# Design review: a nanobody against a DUF7793 protein

The target was a DUF7793 domain-containing protein from Chloroflexota. Its site combined an N-terminal strand, the following loop and one face of a helix, with acidic side chains lying beside hydrophobic ones.

Target sequence: MAYELEMRDDGILRMAFIGDMDQQDLEAFRQEFDPFLESATEAEPLRVLVDGSRSGKYTSGARKIFVDLYRSLKIGNVALVAAPRYSRVLVGFVLKATGRDNIHLFDSEEEGLAWLRGES

Starting nanobody (VHH): QVQLVESGGGSVQAGGSLRLSCAASGRTSRINLMAWFRQAPGKERENVAVINWLSGRTYYAESVKGRFTISRDNAKNTVYLQMNSLKPEDTAVYYCAAALVITPRRPEPDTYDYWGQGTQVTVSS

Modelled complex:
């Protein structure tokens, strides 16, 4: 099992990646993720909480998919929670490649959710 | 919690059709997947169809693809299974299931959080 994806009743999309990820794993994930992205707009972008606590290593092919995904202006703020070193390095690469500053790091899911709701 | 109640089971001759319904009640706001499973005597429970509750994306077991259709009615909190071109091999107890989390293991029964009690479908030759 390589991912979890949950649309919450508050409109925040929660996702997690479990273990090591290659290009095929992320392509399968995109099939479940893309419909949520299609329902978002630049005016009302998708808010995402990412549970990084179980993430592993990723391939260069997986990295490209993350960069391509995060270029969409229909993705708004992203809270990355409990990220291991590999995930934090990927985030730095993604932000540099996209020129955005929409991914922020948190120690807990509660803090991430509060930030996404505009409560912090 | 969530309660699931199946209906529409019964007996039909081969080649016939049946429509199953599964009504969800209780704390349904966090359901992300609904599914149909079936279990024939002496066999393990197997996935038949899955629907993403919010997006409407559907998935089918190869054995039923082209014959069965899963659908939803959000206003009634109900999922349906339209079963056409029924075969004796489709004879089983059919179960409705719901999951809070979408995973690549969606055909696996242990990824579902709530279950109905089942409805019998019998297809005679």
């Amino acid at each position: 099992m390589a991912y979890e994806l949950e649309m919450r009743d508050d409109g925040i999309l929660r996702m997690a990646f479990i273990g090591d990820m290659d290009q095929q794993d992320l392509e399968a994930f995109r099939q479940e993720f893309d419909p949520f992205l299609e329902s978002a707009t630049e005016a009302e972008p998708l808010r995402v909480l990412v549970d990084g606590s179980r993430s592993g290593k990723y391939t260069s092919g997986a990295r490209k998919i993350f960069v391509d995904l995060y270029r969409s202006l229909k993705i708004g703020n992203v809270a990355l929670v409990a990220a291991p070193r590999y995930s934090r390095v990927l985030v730095g690469f993604v932000l540099k490649a996209t020129g955005r500053d929409n991914i922020h790091l948190f120690d807990s899911e509660e803090e991430g959710l509060a930030w996404l709701r505009g409560e912090s | 919690q969530v309660q699931l109640v199946e209906s529409g089971g019964g007996s039909v001759q081969a080649g016939g059709s049946l429509r199953l319904s599964c009504a969800a009640s209780g704390r349904t706001s966090r359901i992300n997947l609904m599914a149909w499973f079936r279990q024939a005597p002496g066999k393990e429970r197997e996935n038949v169809a899955v629907i993403n509750w919010l997006s409407g994306r559907t998935y089918y077991a190869e054995s039923v693809k082209g014959r069965f259709t899963i659908s939803r009615d959000n206003a009634k909190n109900t999922v349906y299974l339209q079963m056409n071109s029924l075969k004796p091999e489709d004879t089983a107890v059919y179960y409705c299931a719901a999951a809070l989390v979408i995973t690549p293991r969606r055909p696996e029964p242990d990824t579902y959080d709530y279950w109905g009690q089942g409805t019998q479908v019998t297809v005679s030759s």

All structures and outcomes here were computed, and none was measured. Numbering is sequential along each chain rather than by an antibody scheme, and residues belong to the binder unless marked as the target's. Each trial mutated the running best, initially the starting nanobody, and mutations were carried forward only where stated.

## CDR1 and the target strand

After R30L/R105S in trial 1, the binder was predicted to bind far more loosely. Arg30 had formed a salt bridge with target Glu6 and rested against target Asp9, while Arg105 had no stable partner. The variant could not be placed reliably, plausibly because leucine cannot pair with an acid.

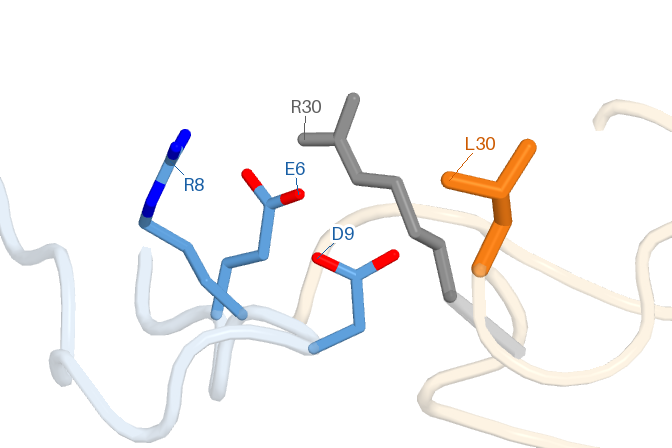
R30L is overlaid on the earlier pose, with the old side chain gray, the new one orange, and target Glu6, Arg8 and Asp9 blue. Here and below, any dashes link polar atoms that lie close in one sampled model; the discussion ignores those that don't recur across predictions.

The N32Y/V101L variant of trial 2 was modelled as much the weaker binder. Asn32 had hydrogen-bonded to the backbone of target Met7, and Val101 had lain against target Glu4. No dependable pose emerged, and either larger side chain may have crowded the strand.

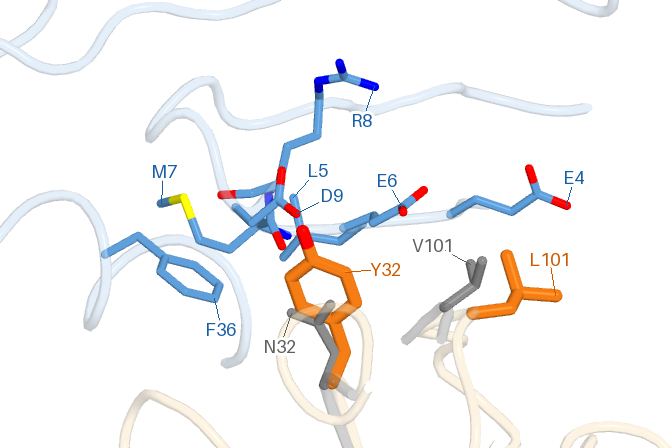
N32Y/V101L is overlaid on the earlier pose beside target Glu4 and Met7.

Introducing I102H/R106Y in trial 3 left predicted affinity about unchanged. Ile102 had paired backbones with target Leu5 and nestled among target Leu5, Glu32 and Phe36. In a shifted pose, His102 instead paired with and leaned on target Tyr3. Tyr106 gave up the salt bridge to target Glu32, and Arg57 and Tyr59 lost their hydrogen bonds to the helix. New contacts from Ser29 and Arg30 to target Glu6 may have compensated.

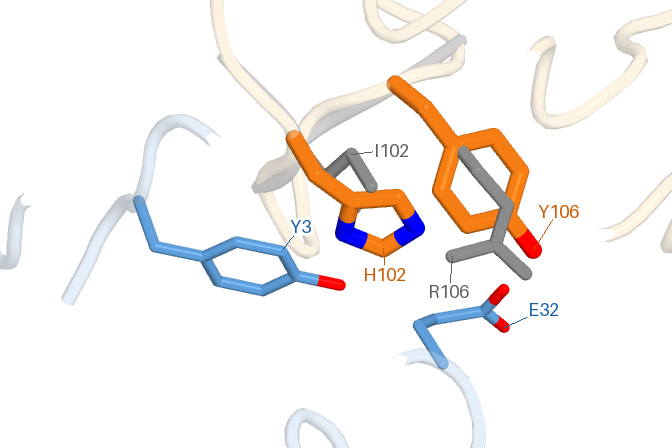
I102H/R106Y appears near target Tyr3 and Glu32, with the old binder overlaid on the new pose.

## CDR3 and its flanking loops

In trial 4, the binder carrying N52W/P104F was computed to bind much less favorably than the running best. Pro104 had sat against target Tyr3, and Asn52 had only grazed target Glu32. Losing proline's rigidity or adding bulky rings could explain why no clear pose remained.

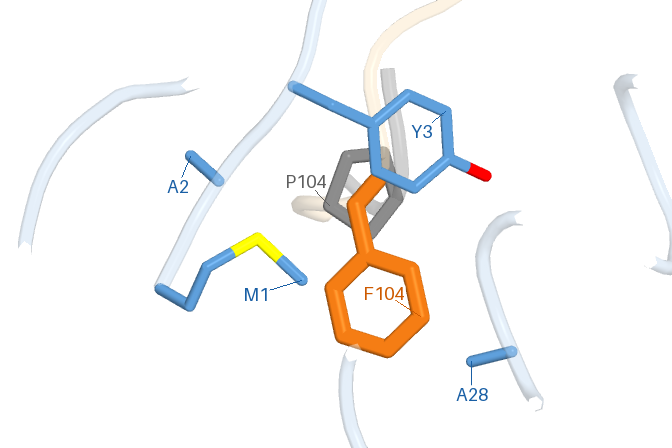
P104F is shown near target Ala2 and Tyr3.

Predicted binding dropped sharply with Y59R/V101Q/P104V in trial 5. Tyr59 had hydrogen-bonded to target Glu32, while Val101 and Pro104 had covered target Glu4 and Tyr3. With helix and strand contacts altered together and no reliable pose, the cause stayed unresolved.

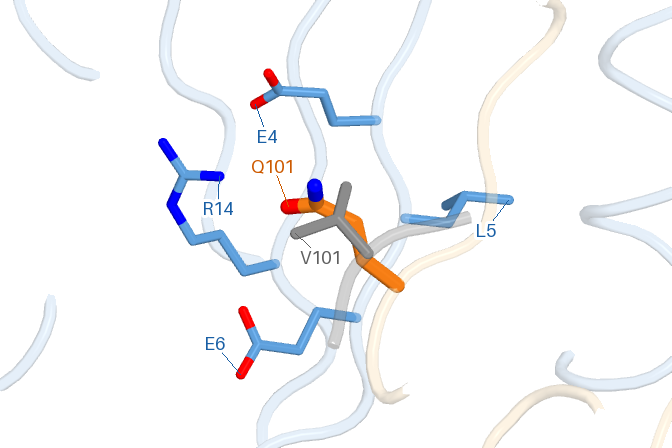
V101Q is shown near target Glu4, Leu5 and Glu6.

After L54I/I102M/T103Y in trial 6, the binder was expected to bind far more loosely. Leu54 had contacted target Met7 and Phe36, Ile102 had spanned strand and helix, and Thr103 had brushed target Tyr3 and Glu4. The replacements were largely hydrophobic yet gave no settled pose, suggesting that shape mattered too.

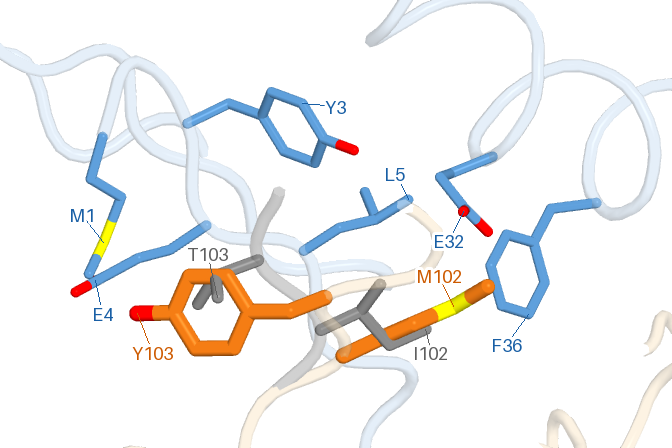
I102M/T103Y is overlaid on the earlier pose near target Tyr3, Leu5 and Phe36.

Trial 7's I102T/T103F/P104M variant was a far weaker binder in the prediction. It rewrote the CDR3 stretch that had run along target Tyr3 to Leu5, and its placement was uncertain. Threonine offers less nonpolar surface than isoleucine, and removing proline may have loosened the loop.

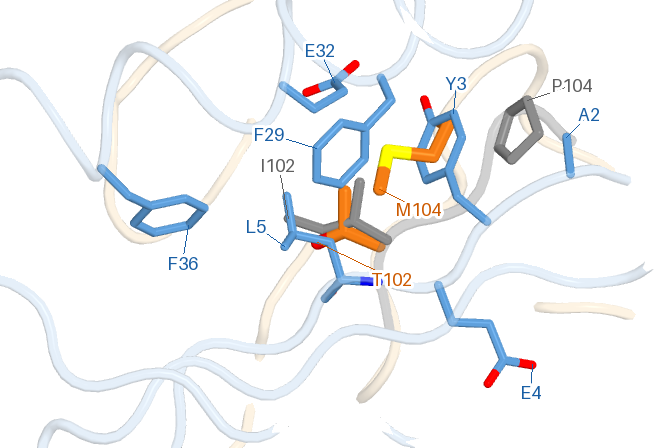
I102T/P104M is overlaid on the earlier pose near target Tyr3, Leu5 and Phe36.

Introducing V101Y/R106K in trial 8 greatly decreased predicted affinity. Val101 had touched target Glu4, and Arg106 had paired with target Glu32. No trustworthy pose resulted. Since lysine kept the charge and trial 3 had tolerated losing Arg106, the bulky Tyr101 was the likelier cause.

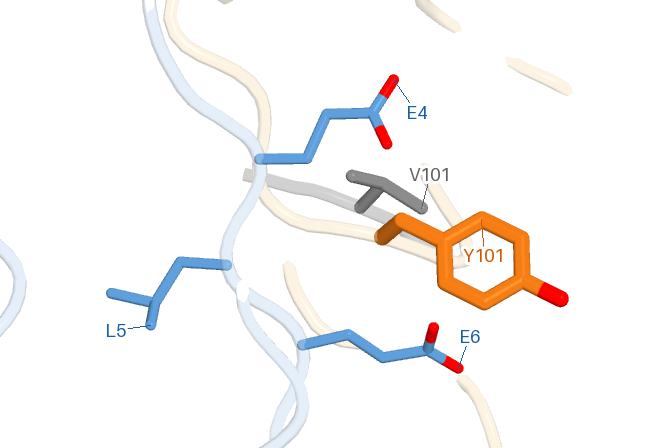
V101Y is overlaid on the earlier pose beside target Glu4 and Glu6.

Computationally, the S29K/R105L binder of trial 9 bound far less favorably than the running best. Ser29 had hydrogen-bonded to target Asp9, while Arg105 had made no lasting contact. Lysine might have suited that acid, but no convincing pose formed, and the contacts did not explain why.

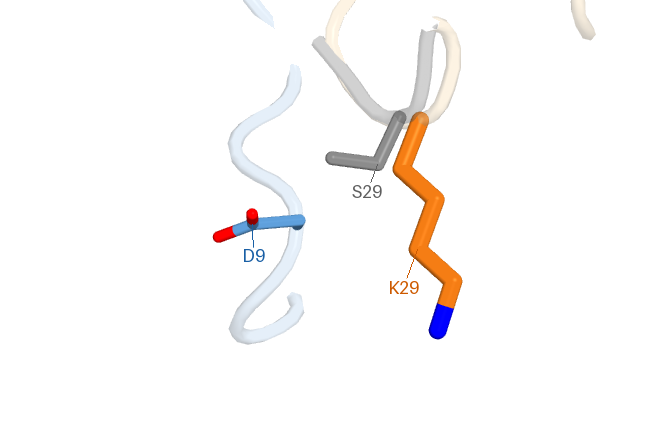
S29K is overlaid on the earlier pose beside target Asp9.

## CDR2, the helix and the adjoining strand

Predicted binding rose with N52M/T111A in trial 10, and this variant became the running best. Met52, like asparagine, only grazed target Glu32, and position 111 had no regular partner before or after. Elsewhere, Arg57 settled against target Gln31, while Arg106 lost its salt bridge to target Glu32. These contacts offered no clear reason for the gain.

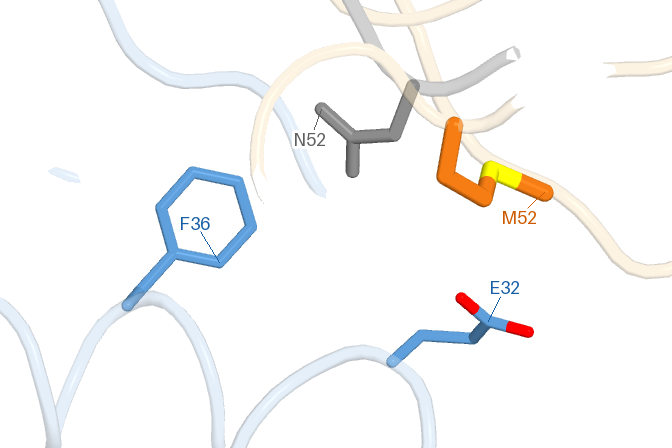
N52M is shown near target Glu32 and Phe36.

After N32M/M52N/V101M in trial 11, modelled binding was far looser. Asn32 had by then only skimmed target Glu6, Met7 and Phe36, while Val101 had lain against target Glu4 and Glu6. No firm pose was found. Long methionines may have fitted the strand poorly, though reverting Met52 could also have contributed.

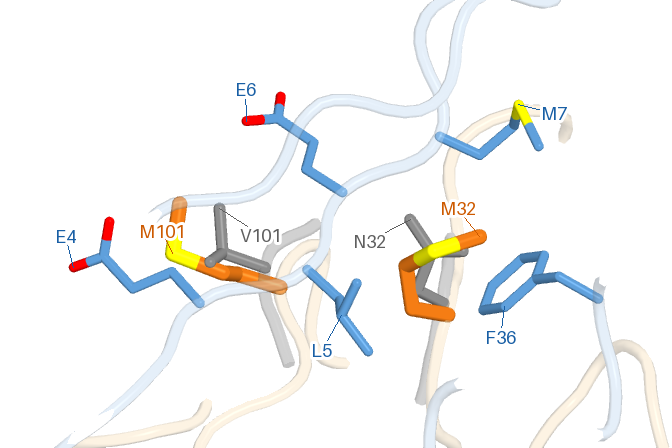
N32M/V101M is shown near target Glu4, Glu6 and Met7.

The L54E/L100F variant of trial 12 was predicted to be much the weaker binder. Leu54 had covered target Pro35 and Phe36, and Leu100 had lightly touched target Leu5 and Glu6. The pose became uncertain, plausibly because a carboxylate suited neither that nonpolar patch nor the acidic site.

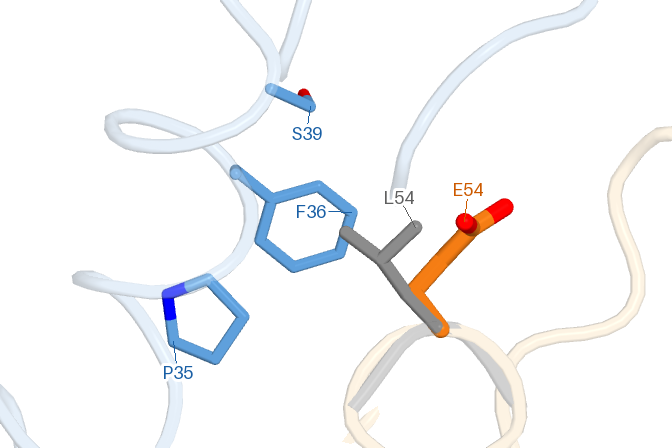
L54E is overlaid on the earlier pose beside target Pro35 and Phe36.

Introducing S29N/L100Y/I102R in trial 13 steeply decreased computed affinity. Ser29 had bonded to target Asp9, Leu100 had been peripheral, and Ile102 had fitted against target Leu5, Glu32 and Phe36. A long, charged arginine may have been too much for that partly hydrophobic space, but no reliable pose was available to check.

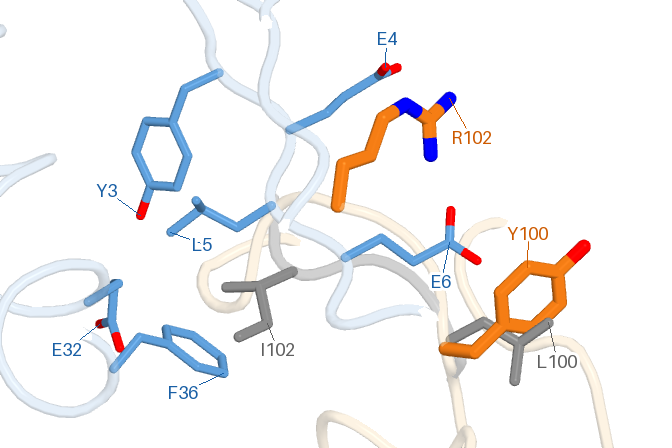
L100Y/I102R is overlaid on the earlier pose near target Leu5, Glu6 and Phe36.

In trial 14, the binder carrying S55W/R57N was computed to bind far less favorably than the running best. Ser55 had sat against target Pro35, and Arg57 had leaned on and hydrogen-bonded to target Gln31. The complex was poorly defined. Tryptophan may have been too large, or asparagine too short.

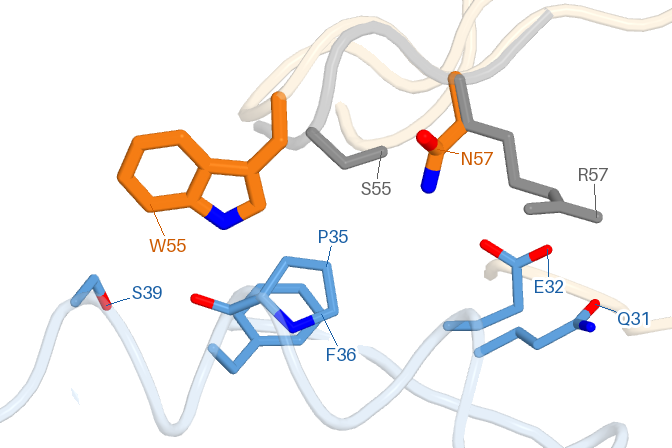
S55W/R57N is overlaid on the earlier pose near target Gln31 and Pro35.

With Y59I/R106N in trial 15, predicted binding rose, and both mutations were carried forward. Ile59 lost the tyrosine's hydrogen bond to target Glu32, and Asn106 lost the arginine's faint contact with target Tyr3 and Glu32. Hydrogen bonds from Ser29 to target Asp9 and from Arg57 to target Gln31 also disappeared. However, Asn32 now rested against target Met7 and regained its bond to that backbone, so better seating on the strand may have outweighed the losses.

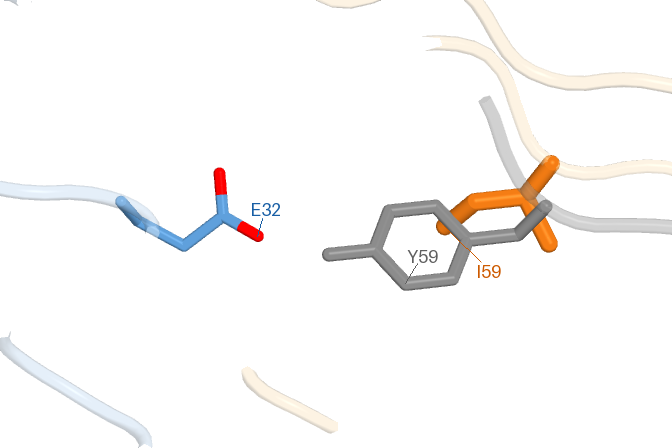
Y59I is shown beside target Glu32.

## The hydrophobic patch and the surrounding acids

After R30D/L54H in trial 16, the binder was expected to bind far more loosely. Arg30 had paired with target Glu6, and Leu54 had covered target Pro35 and Phe36. No clear pose survived. Aspartate probably repelled target Glu6 and Asp9, while histidine may have been too polar for the patch.

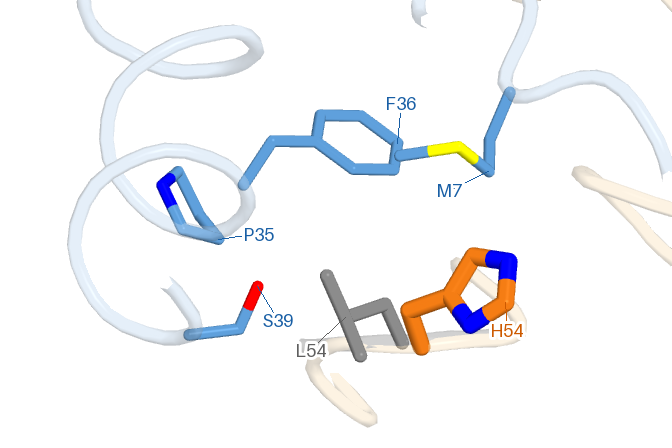
L54H is overlaid on the earlier pose near target Met7, Pro35 and Phe36.

The S29T/L54Y/N106R variant of trial 17 was modelled as the stronger binder and became the running best. Tyr54 lay against target Met7 and Phe36, where leucine had met target Pro35 and Phe36. Restored Arg106 formed a salt bridge with target Glu32, while Thr29, like serine, only brushed target Asp9. Asn32 gained contact with target Glu6, and Ile102 lost it with target Phe36. Aromatic packing and charge pairing could each have helped, but neither was tested alone.

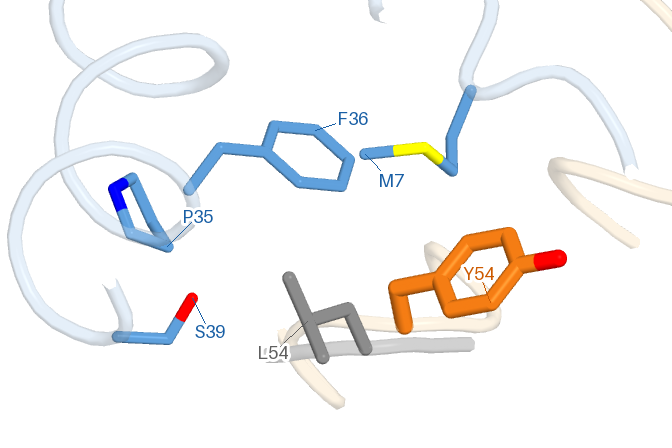
L54Y is shown near target Met7, Pro35 and Phe36.

Introducing S55E/V101D in trial 18 greatly decreased predicted affinity. Ser55 had touched target Pro35, and Val101 had rested on target Glu4 and Glu6. The variant had no dependable pose, consistent with repulsion between the added carboxylates and an already acidic surface.

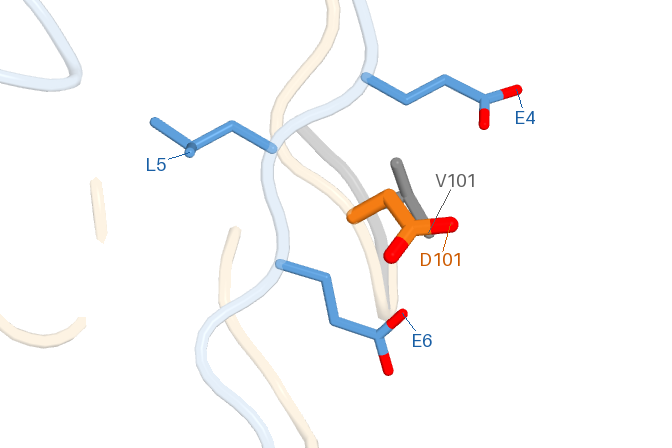
V101D is overlaid on the earlier pose beside target Glu4 and Glu6.

## The interface as a whole

The overall best came from trial 17 and carried S29T/N52M/L54Y/Y59I/T111A. It was predicted to bind far better than the start, with a confidently modelled interface.

Final sequence: QVQLVESGGGSVQAGGSLRLSCAASGRTTRINLMAWFRQAPGKERENVAVIMWYSGRTIYAESVKGRFTISRDNAKNTVYLQMNSLKPEDTAVYYCAAALVITPRRPEPDAYDYWGQGTQVTVSS

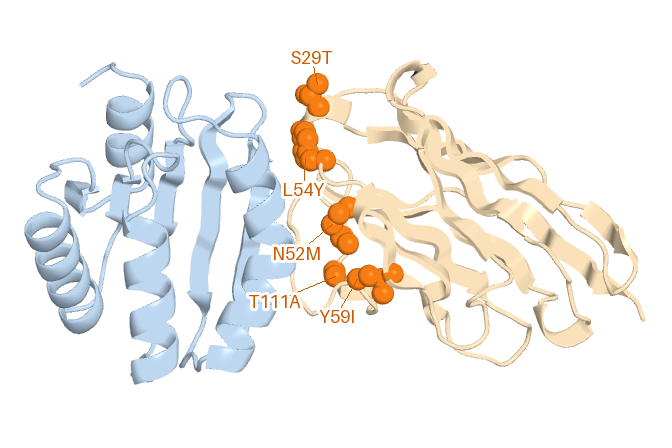
The whole complex shows the target in pale blue and the binder in pale orange, with side chains that differ from the start as orange spheres.

The predictions favored arginines facing the acids: Arg27 with target Asp9, Arg30 with target Glu6, and Arg57 and Arg106 with target Glu32, although Arg106 was dispensable in some designs. Along the strand, they favored Asn32 bonded to the backbone of target Met7, compact Val101 against target Glu4 and Glu6, Ile102 pairing backbones with target Leu5, and Pro104 against target Ala2 and Tyr3. Toward the helix, they favored Met52 against target Glu32, leucine or tyrosine at position 54 over target Phe36, and small Ser55 beside target Pro35.

They disfavored acids at binder positions 30, 54, 55 and 101, extra bulk at 32, 55 and 101, and replacement of Pro104. Every trial combined mutations, so these preferences for individual positions remain inferences.